The target is a bacterial DUF5615 domain-containing protein.

Target sequence: MKVLLDVGVSPRLRRPLREQLGVVAVESAELHNWGSLRDDELLAAAKRGGFTAFVTTDKRMAAEQPHAPVAIIAVDHGTRAGLVAGAAGIAEAIRSTRPGEHRLVPIARVRR

Starting minibinder, 76 residues: MTLEELEDLIRRFIPDPEFREELLRMVREGGDDLEEVRRRLRAMPDSPDKFNGLKILWFWQDGEMSMEEFEKFVGQ

Structure prediction before any mutation:
Amino acid sequence: MKVLLDVGVSPRLRRPLREQLGVVAVESAELHNWGSLRDDELLAAAKRGGFTAFVTTDKRMAAEQPHAPVAIIAVDHGTRAGLVAGAAGIAEAIRSTRPGEHRLVPIARVRR
Amino acid sequence: MTLEELEDLIRRFIPDPEFREELLRMVREGGDDLEEVRRRLRAMPDSPDKFNGLKILWFWQDGEMSMEEFEKFVGQ
Repeated sequence: MKVLLDVGVSPRLRRPLREQLGVVAVESAELHNWGSLRDDELLAAAKRGGFTAFVTTDKRMAAEQPHAPVAIIAVDHGTRAGLVAGAAGIAEAIRSTRPGEHRLVPIARVRR
Repeated sequence: MTLEELEDLIRRFIPDPEFREELLRMVREGGDDLEEVRRRLRAMPDSPDKFNGLKILWFWQDGEMSMEEFEKFVGQ
């Protein structure tokens, strides 16, 4: 299992997400220079890279990609504190969401 | 990581002087507001310096990746 974080998702989610999922690669699209790709190009690149899940703040992408080659996990906020506090819910969504499906994970707004 | 450390990364990994000085200016103006700096940087035309700038901002915020590992991504 490999998880891709969209460029809008705080990198501080990487460690708590790995703690929840076990032996999992969690990588950022920023380090692959994928931040400028169109949505369909990005999801195709994720599939070619062996990613099975994509975490994003873009709820419209999740709804507009009904045949996505990877699972799409959409979150309400990309801030560090909210994502870290919600890491268990995000991990559960990753485990339960299949390619071609998407899941919205509510992230509590955390002050700071 | 400190703002001075971020500026040092920019000086080290952004070779084009015009792009480097513009990115330094944006970082100094933005203070702690990395999201505004990212937005401005992402709106620029694609270039190796743009991508390295975005990676530098990512690395600075991550705080856990080693410099040795990070060096494998910049300048690619």

All structures and binding outcomes here are predictions from modeled interfaces, not measurements.

## Step 1: Position 51

Phe51→Val in the binder sends predicted affinity sharply down from the starting design, the first reference. The helix 4 phenylalanine lies against target Asn33, whereas the valine variant cannot be placed reliably on the target. A short, branched side chain probably cannot replace the ring's broad face.

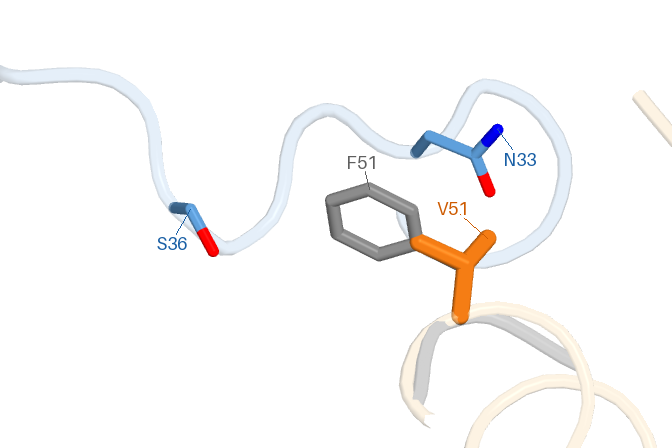
Phe51→Val laid onto the earlier pose near target Asn33 and Ser36, with the old side chain gray, the new one orange and target residues blue. Throughout, dashed lines are the polar contacts of just the one model drawn; only those that persist from model to model count as bonds in the text.

## Step 2: Position 42

The predicted consequence of Arg42→Lys for complex formation is a large loss. From binder helix 3, the arginine rests on target Val7 and forms a salt bridge with Glu30. Lysine keeps the charge but yields no dependable binding mode, suggesting that shape and reach matter here too.

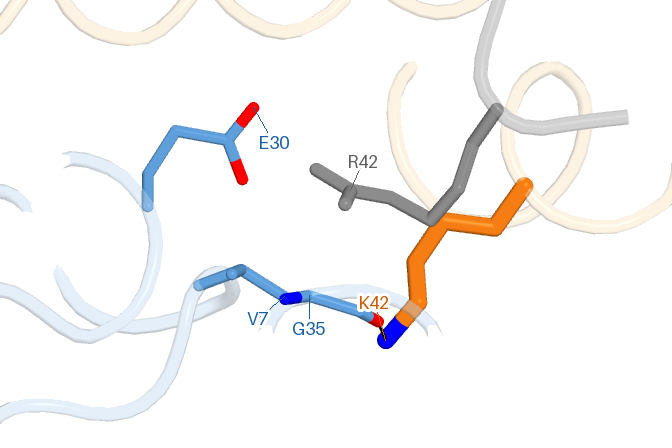
Arg42→Lys beside target Val7, Glu30 and Gly35.

## Step 3: Position 64

Modeling suggests that, upon Glu64→Asp, the binder gains affinity. In the reference, this loop glutamate simply leans on target Arg15. Aspartate keeps that contact and forms salt bridges with Arg14, Arg15 and Arg18, so its carboxylate appears well placed against this positively charged target helix. The variant becomes the reference.

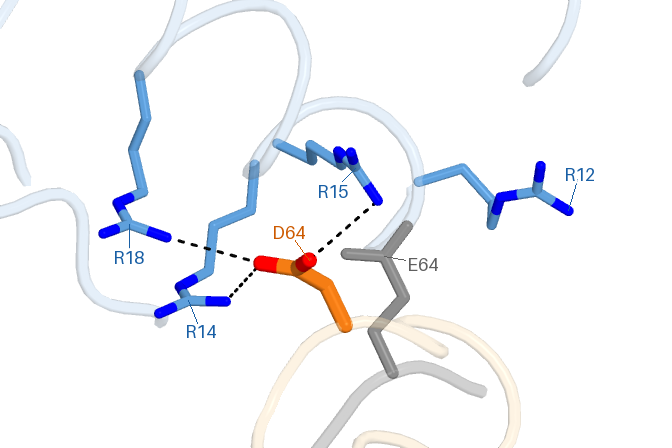
Glu64→Asp with target Arg12, Arg14, Arg15 and Arg18.

## Step 4: Position 53

With Gly53→Ala in place, predicted binding is stronger than for the reference. Neither residue makes lasting contact with the target, although binder Asp46 recovers the hydrogen bond to target Ser36 seen in the starting design. Alanine favors helices more than glycine does and may steady helix 4, which carries much of the interface. The substitution is kept.

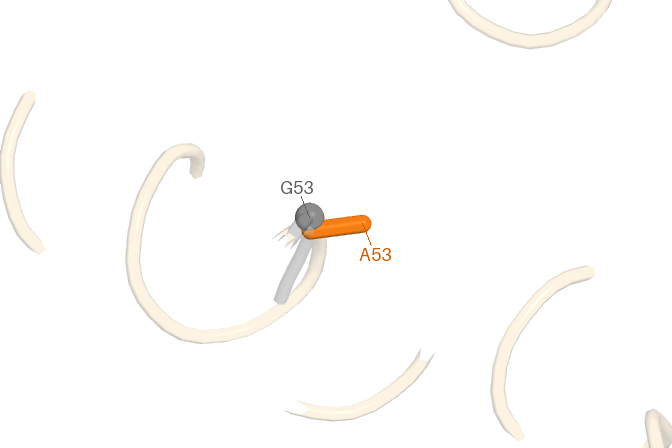
Gly53→Ala, with no target residue near enough to draw.

## Step 5: Position 58

Trp58→Tyr in the binder is expected to lower affinity. The helix 4 tryptophan spreads across target Pro11, Arg14, Ser28, Glu30 and Leu31 and hydrogen-bonds to Ser28. Tyrosine covers most of this surface but loses Arg14 and the hydrogen bond. The larger indole, with its NH donor, seems the better match, and tryptophan stays.

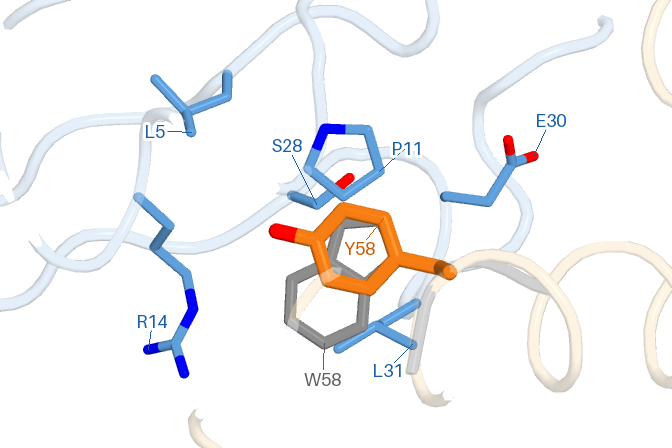
Trp58→Tyr among target Leu5, Pro11, Arg14, Ser28, Glu30 and Leu31.

## Step 6: Positions 33, 42, 50 and 64

In terms of predicted binding, combining Asp33→Asn, Arg42→Leu, Lys50→Asn and Asp64→Gly is a major setback. In the reference, binder Asp33 grazes target Arg80 and binder Lys50 brushes Ser36, while Arg42 and Asp64 pair with target Glu30 and the arginine cluster, respectively. The variant has no convincing bound arrangement. Removing those charge pairs may contribute, but no single substitution can be blamed.

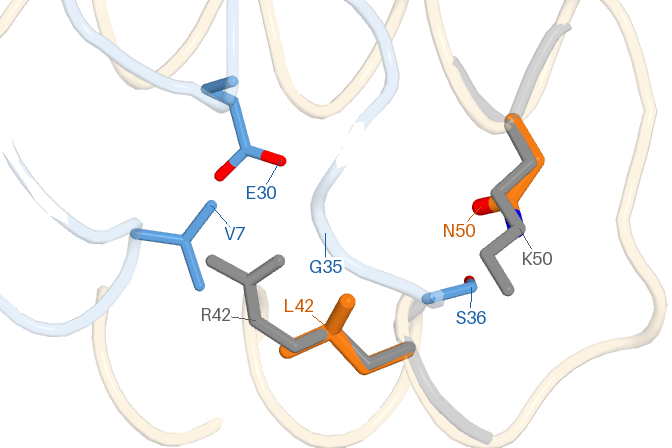
Arg42→Leu and Lys50→Asn laid onto the earlier pose near target Val7, Glu30, Gly35 and Ser36.

## Step 7: Positions 51, 62, 64 and 73

Phe51→Leu, Asp62→Phe, Asp64→Pro and Phe73→Met together send predicted affinity steeply down. The binder gives up the rings that meet target Asn33 and Leu31, along with the aspartates facing the target's arginines, and its position becomes uncertain. Nonpolar side chains are poor partners for a charged patch, though the individual effects cannot be separated.

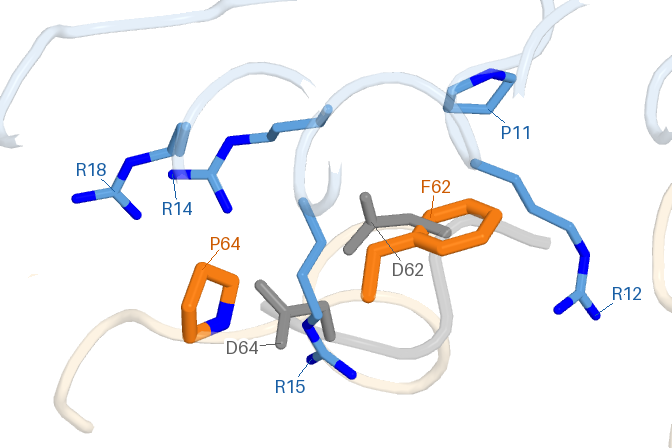
Asp62→Phe and Asp64→Pro near target Pro11, Arg12, Arg14, Arg15 and Arg18.

## Step 8: Position 35

Glu35→Asp makes essentially no difference to predicted complex formation. Neither acid holds a contact with the target from this helix 3 position. Elsewhere, binder Glu69 gains a salt bridge with target Arg14 while binder Met65 leaves Leu31, changes that may offset each other. The reference is unchanged.

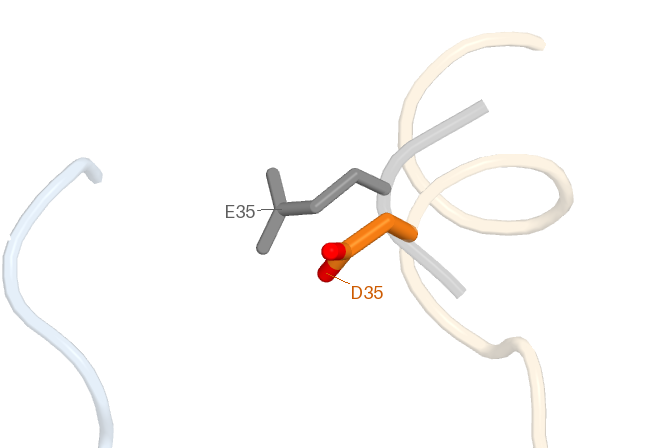
Glu35→Asp, with no target residue within drawing range.

## Step 9: Positions 22, 33, 40 and 64

Modeling suggests that, upon Glu22→Arg, Asp33→Asn, Arg40→Glu and Asp64→Glu, the binder loses affinity. Binder positions 22 and 40 engage the target neither before nor after. Asn33 drops the faint contact with target Arg80, and binder Met65 again leaves Leu31. Glu64 keeps the aspartate's salt bridges, so either acid can reach the arginines. The contacts do not clearly explain the decline, and the set is discarded.

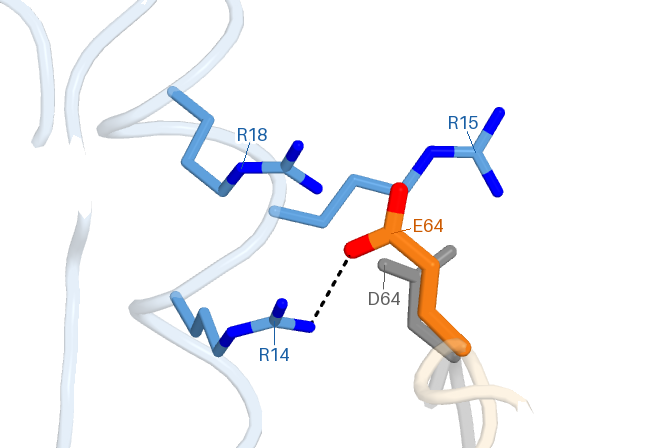
Asp64→Glu facing target Arg14, Arg15 and Arg18.

## Step 10: Position 54

With Leu54→Trp in place, predicted binding is far weaker than for the reference. Leucine sits against target Glu30 from binder helix 4, one turn from Trp58. With tryptophan, no trustworthy complex emerges, plausibly because the space cannot take a much larger side chain.

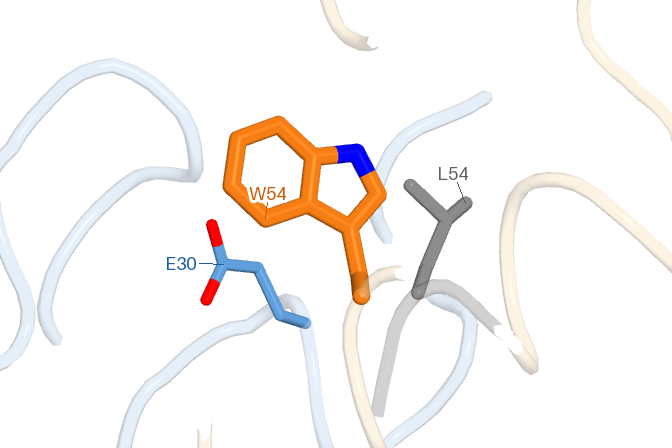
Leu54→Trp beside target Glu30.

## Step 11: Position 46

Asp46→Trp in the binder is expected to lower affinity greatly. The loop aspartate hydrogen-bonds to target Ser36, whereas the variant finds no well-defined placement. Tryptophan cannot accept a hydrogen bond as a carboxylate does, and its bulk may also disturb the loop.

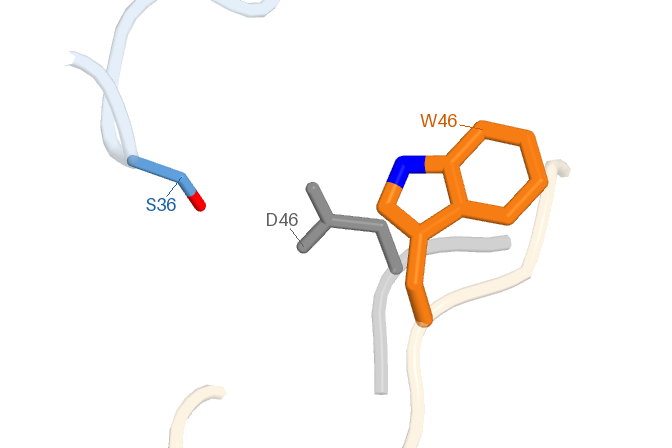
Asp46→Trp laid onto the earlier pose near target Ser36.

## Step 12: Position 58

In terms of predicted binding, Trp58→Val is a step backward. Like tyrosine, valine still meets target Pro11, Ser28, Glu30 and Leu31 but loses Arg14 and the Ser28 hydrogen bond. Binder Asp64 also parts from target Arg18 and binder Met65 from Leu31, while binder Glu69 picks up Arg14. The losses shared with tyrosine again point to the value of the indole, which is retained.

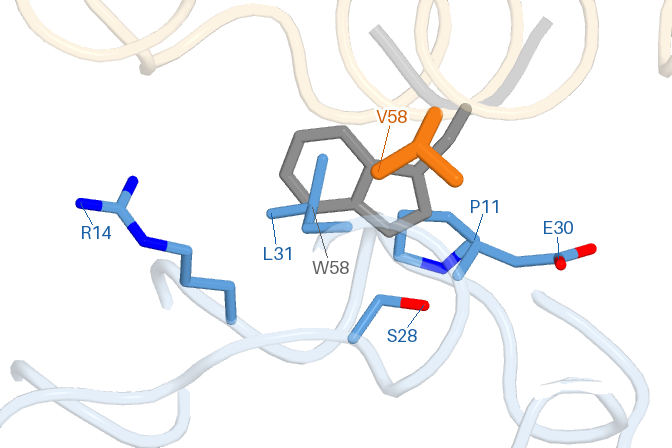
Trp58→Val among target Pro11, Arg14, Ser28, Glu30 and Leu31.

## Step 13: Positions 6, 35, 72 and 74

Leu6→Ala, Glu35→Asp, Lys72→Arg and Val74→Ile together move predicted affinity up. Binder positions 6, 72 and 74 have no persistent target contact before or after, but Asp35 now forms a salt bridge with target Arg80. Nearby, binder Arg38 hydrogen-bonds to the backbone of target Val7 and lies against Pro11. The exchange from step 8 recurs, with Glu69 gaining and Met65 losing a partner.

Helix 3 thus appears more closely engaged. Because Glu35→Asp alone was neutral, the credit belongs to the combination, which becomes the reference.

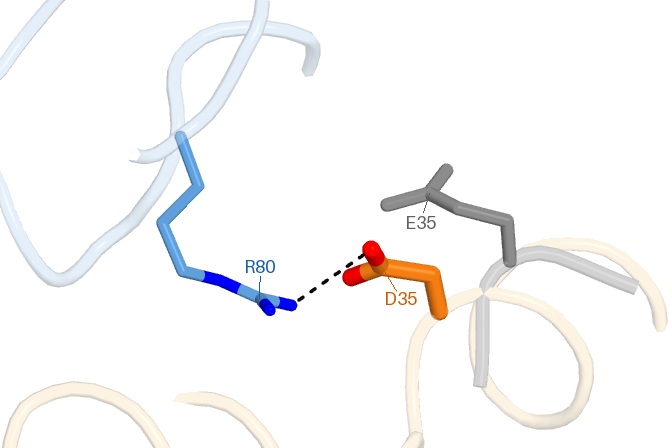
Glu35→Asp with target Arg80.

## Step 14: Position 50

The predicted consequence of Lys50→Glu for complex formation is a severe loss. The helix 4 lysine only skims target Ser36, yet the variant has no reliable binding mode. So light a contact hardly explains this, although a negative charge might repel the binder's own Asp46 and unsettle its loop.

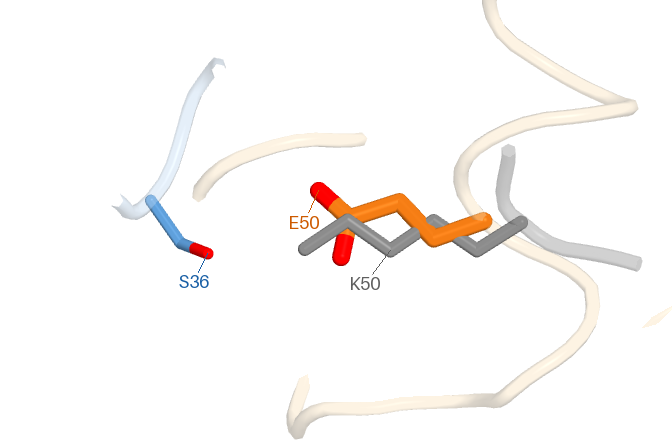
Lys50→Glu near target Ser36.

## Step 15: Position 51

Modeling suggests that, upon Phe51→Leu alone, the binder loses a great deal of affinity. The ring's contact with target Asn33 gives way to an ill-defined complex. Since leucine fares as poorly as valine, hydrophobicity seems insufficient, and a flat aromatic face probably matters.

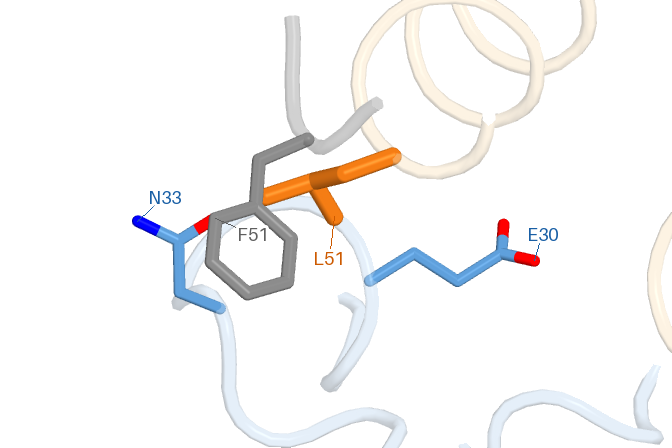
Phe51→Leu near target Glu30 and Asn33.

## Step 16: Position 54

With Leu54→Arg in place, predicted binding is much weaker than for the reference. Arginine could in principle pair with target Glu30, which the leucine touches, but no credible placement results. Taken with the tryptophan variant, this suggests a confined site suited to a compact nonpolar residue.

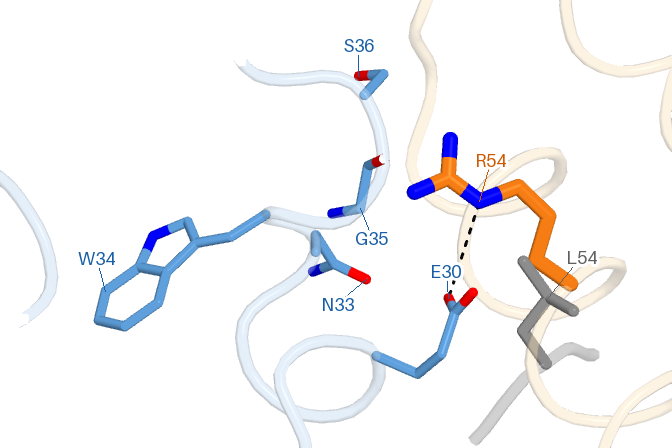
Leu54→Arg with target Glu30, Asn33, Trp34, Gly35 and Ser36.

## Step 17: Positions 35, 42, 58 and 61

Asp35→Leu, Arg42→Leu, Trp58→Val and Gln61→Asp together are expected to leave affinity about the same. Binder Leu35 loses target Arg80. Leu42 lies against target Val7 and Gly35, without the arginine's Glu30 salt bridge or its hydrogen bond to the Val7 backbone. Val58 again lacks the Arg14 contact and the Ser28 hydrogen bond.

Binder Asp61, on helix 4, keeps the glutamine's contacts with target Pro11 and Arg12, adds a hydrogen bond to Ser10 and takes over the Arg80 salt bridge. Binder Lys50, Asp62 and Gln76 gain hydrogen bonds to target Ser36, Arg12 and Asn33, respectively, while binder Asp64 loses Arg18 and Met65 loses Arg14. The new polar contacts may balance the losses, so Arg42 and Trp58 are replaceable in this combination. The reference stands.

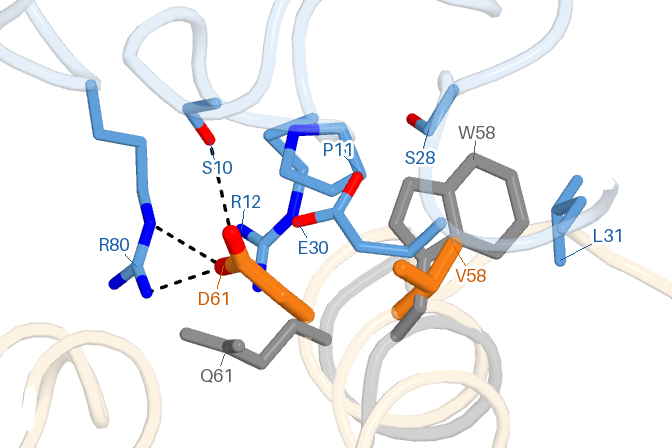
Trp58→Val and Gln61→Asp with target Ser10, Pro11, Arg12, Ser28, Glu30, Leu31 and Arg80.

## The final design

The best design is that of step 13, carrying Leu6→Ala, Glu35→Asp, Gly53→Ala, Glu64→Asp, Lys72→Arg and Val74→Ile. Its interface is modeled with confidence, and it is predicted to bind far better than the starting design.

Final sequence: MTLEEAEDLIRRFIPDPEFREELLRMVREGGDDLDEVRRRLRAMPDSPDKFNALKILWFWQDGDMSMEEFERFIGQ

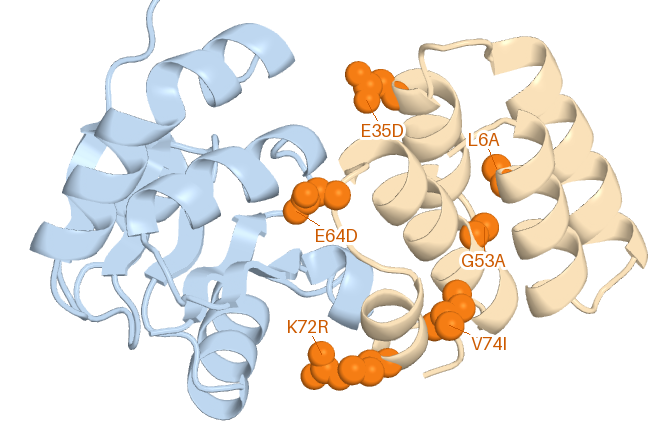
The final complex, with the target pale blue, the binder pale orange and side chains that differ from the start as orange spheres.

## What the target wants

The predictions favor a closely fitted helix 4, with an aromatic ring at binder position 51 against target Asn33, leucine at 54 against Glu30, and tryptophan at 58 spanning Pro11 to Leu31. Binder Lys55, Gln61 and Phe73 complete this surface, and alanine at 53 may support it.

Around that core, they favor complementary polar groups. Binder Asp62, Asp64 and Glu69 meet the target's cluster of Arg14, Arg15 and Arg18, while binder Asp35 meets Arg80. Binder Arg38 and Arg42 engage target Glu30 and the Val7 backbone, and binder Asp46 hydrogen-bonds to Ser36.

They disfavor valine or leucine at binder position 51, large residues at 46 or 54, lysine at 42, glutamate at 50, and a smaller side chain at 58 without compensating changes. Removing the acids that face the arginine cluster also looks unfavorable, though this was tried only alongside other substitutions.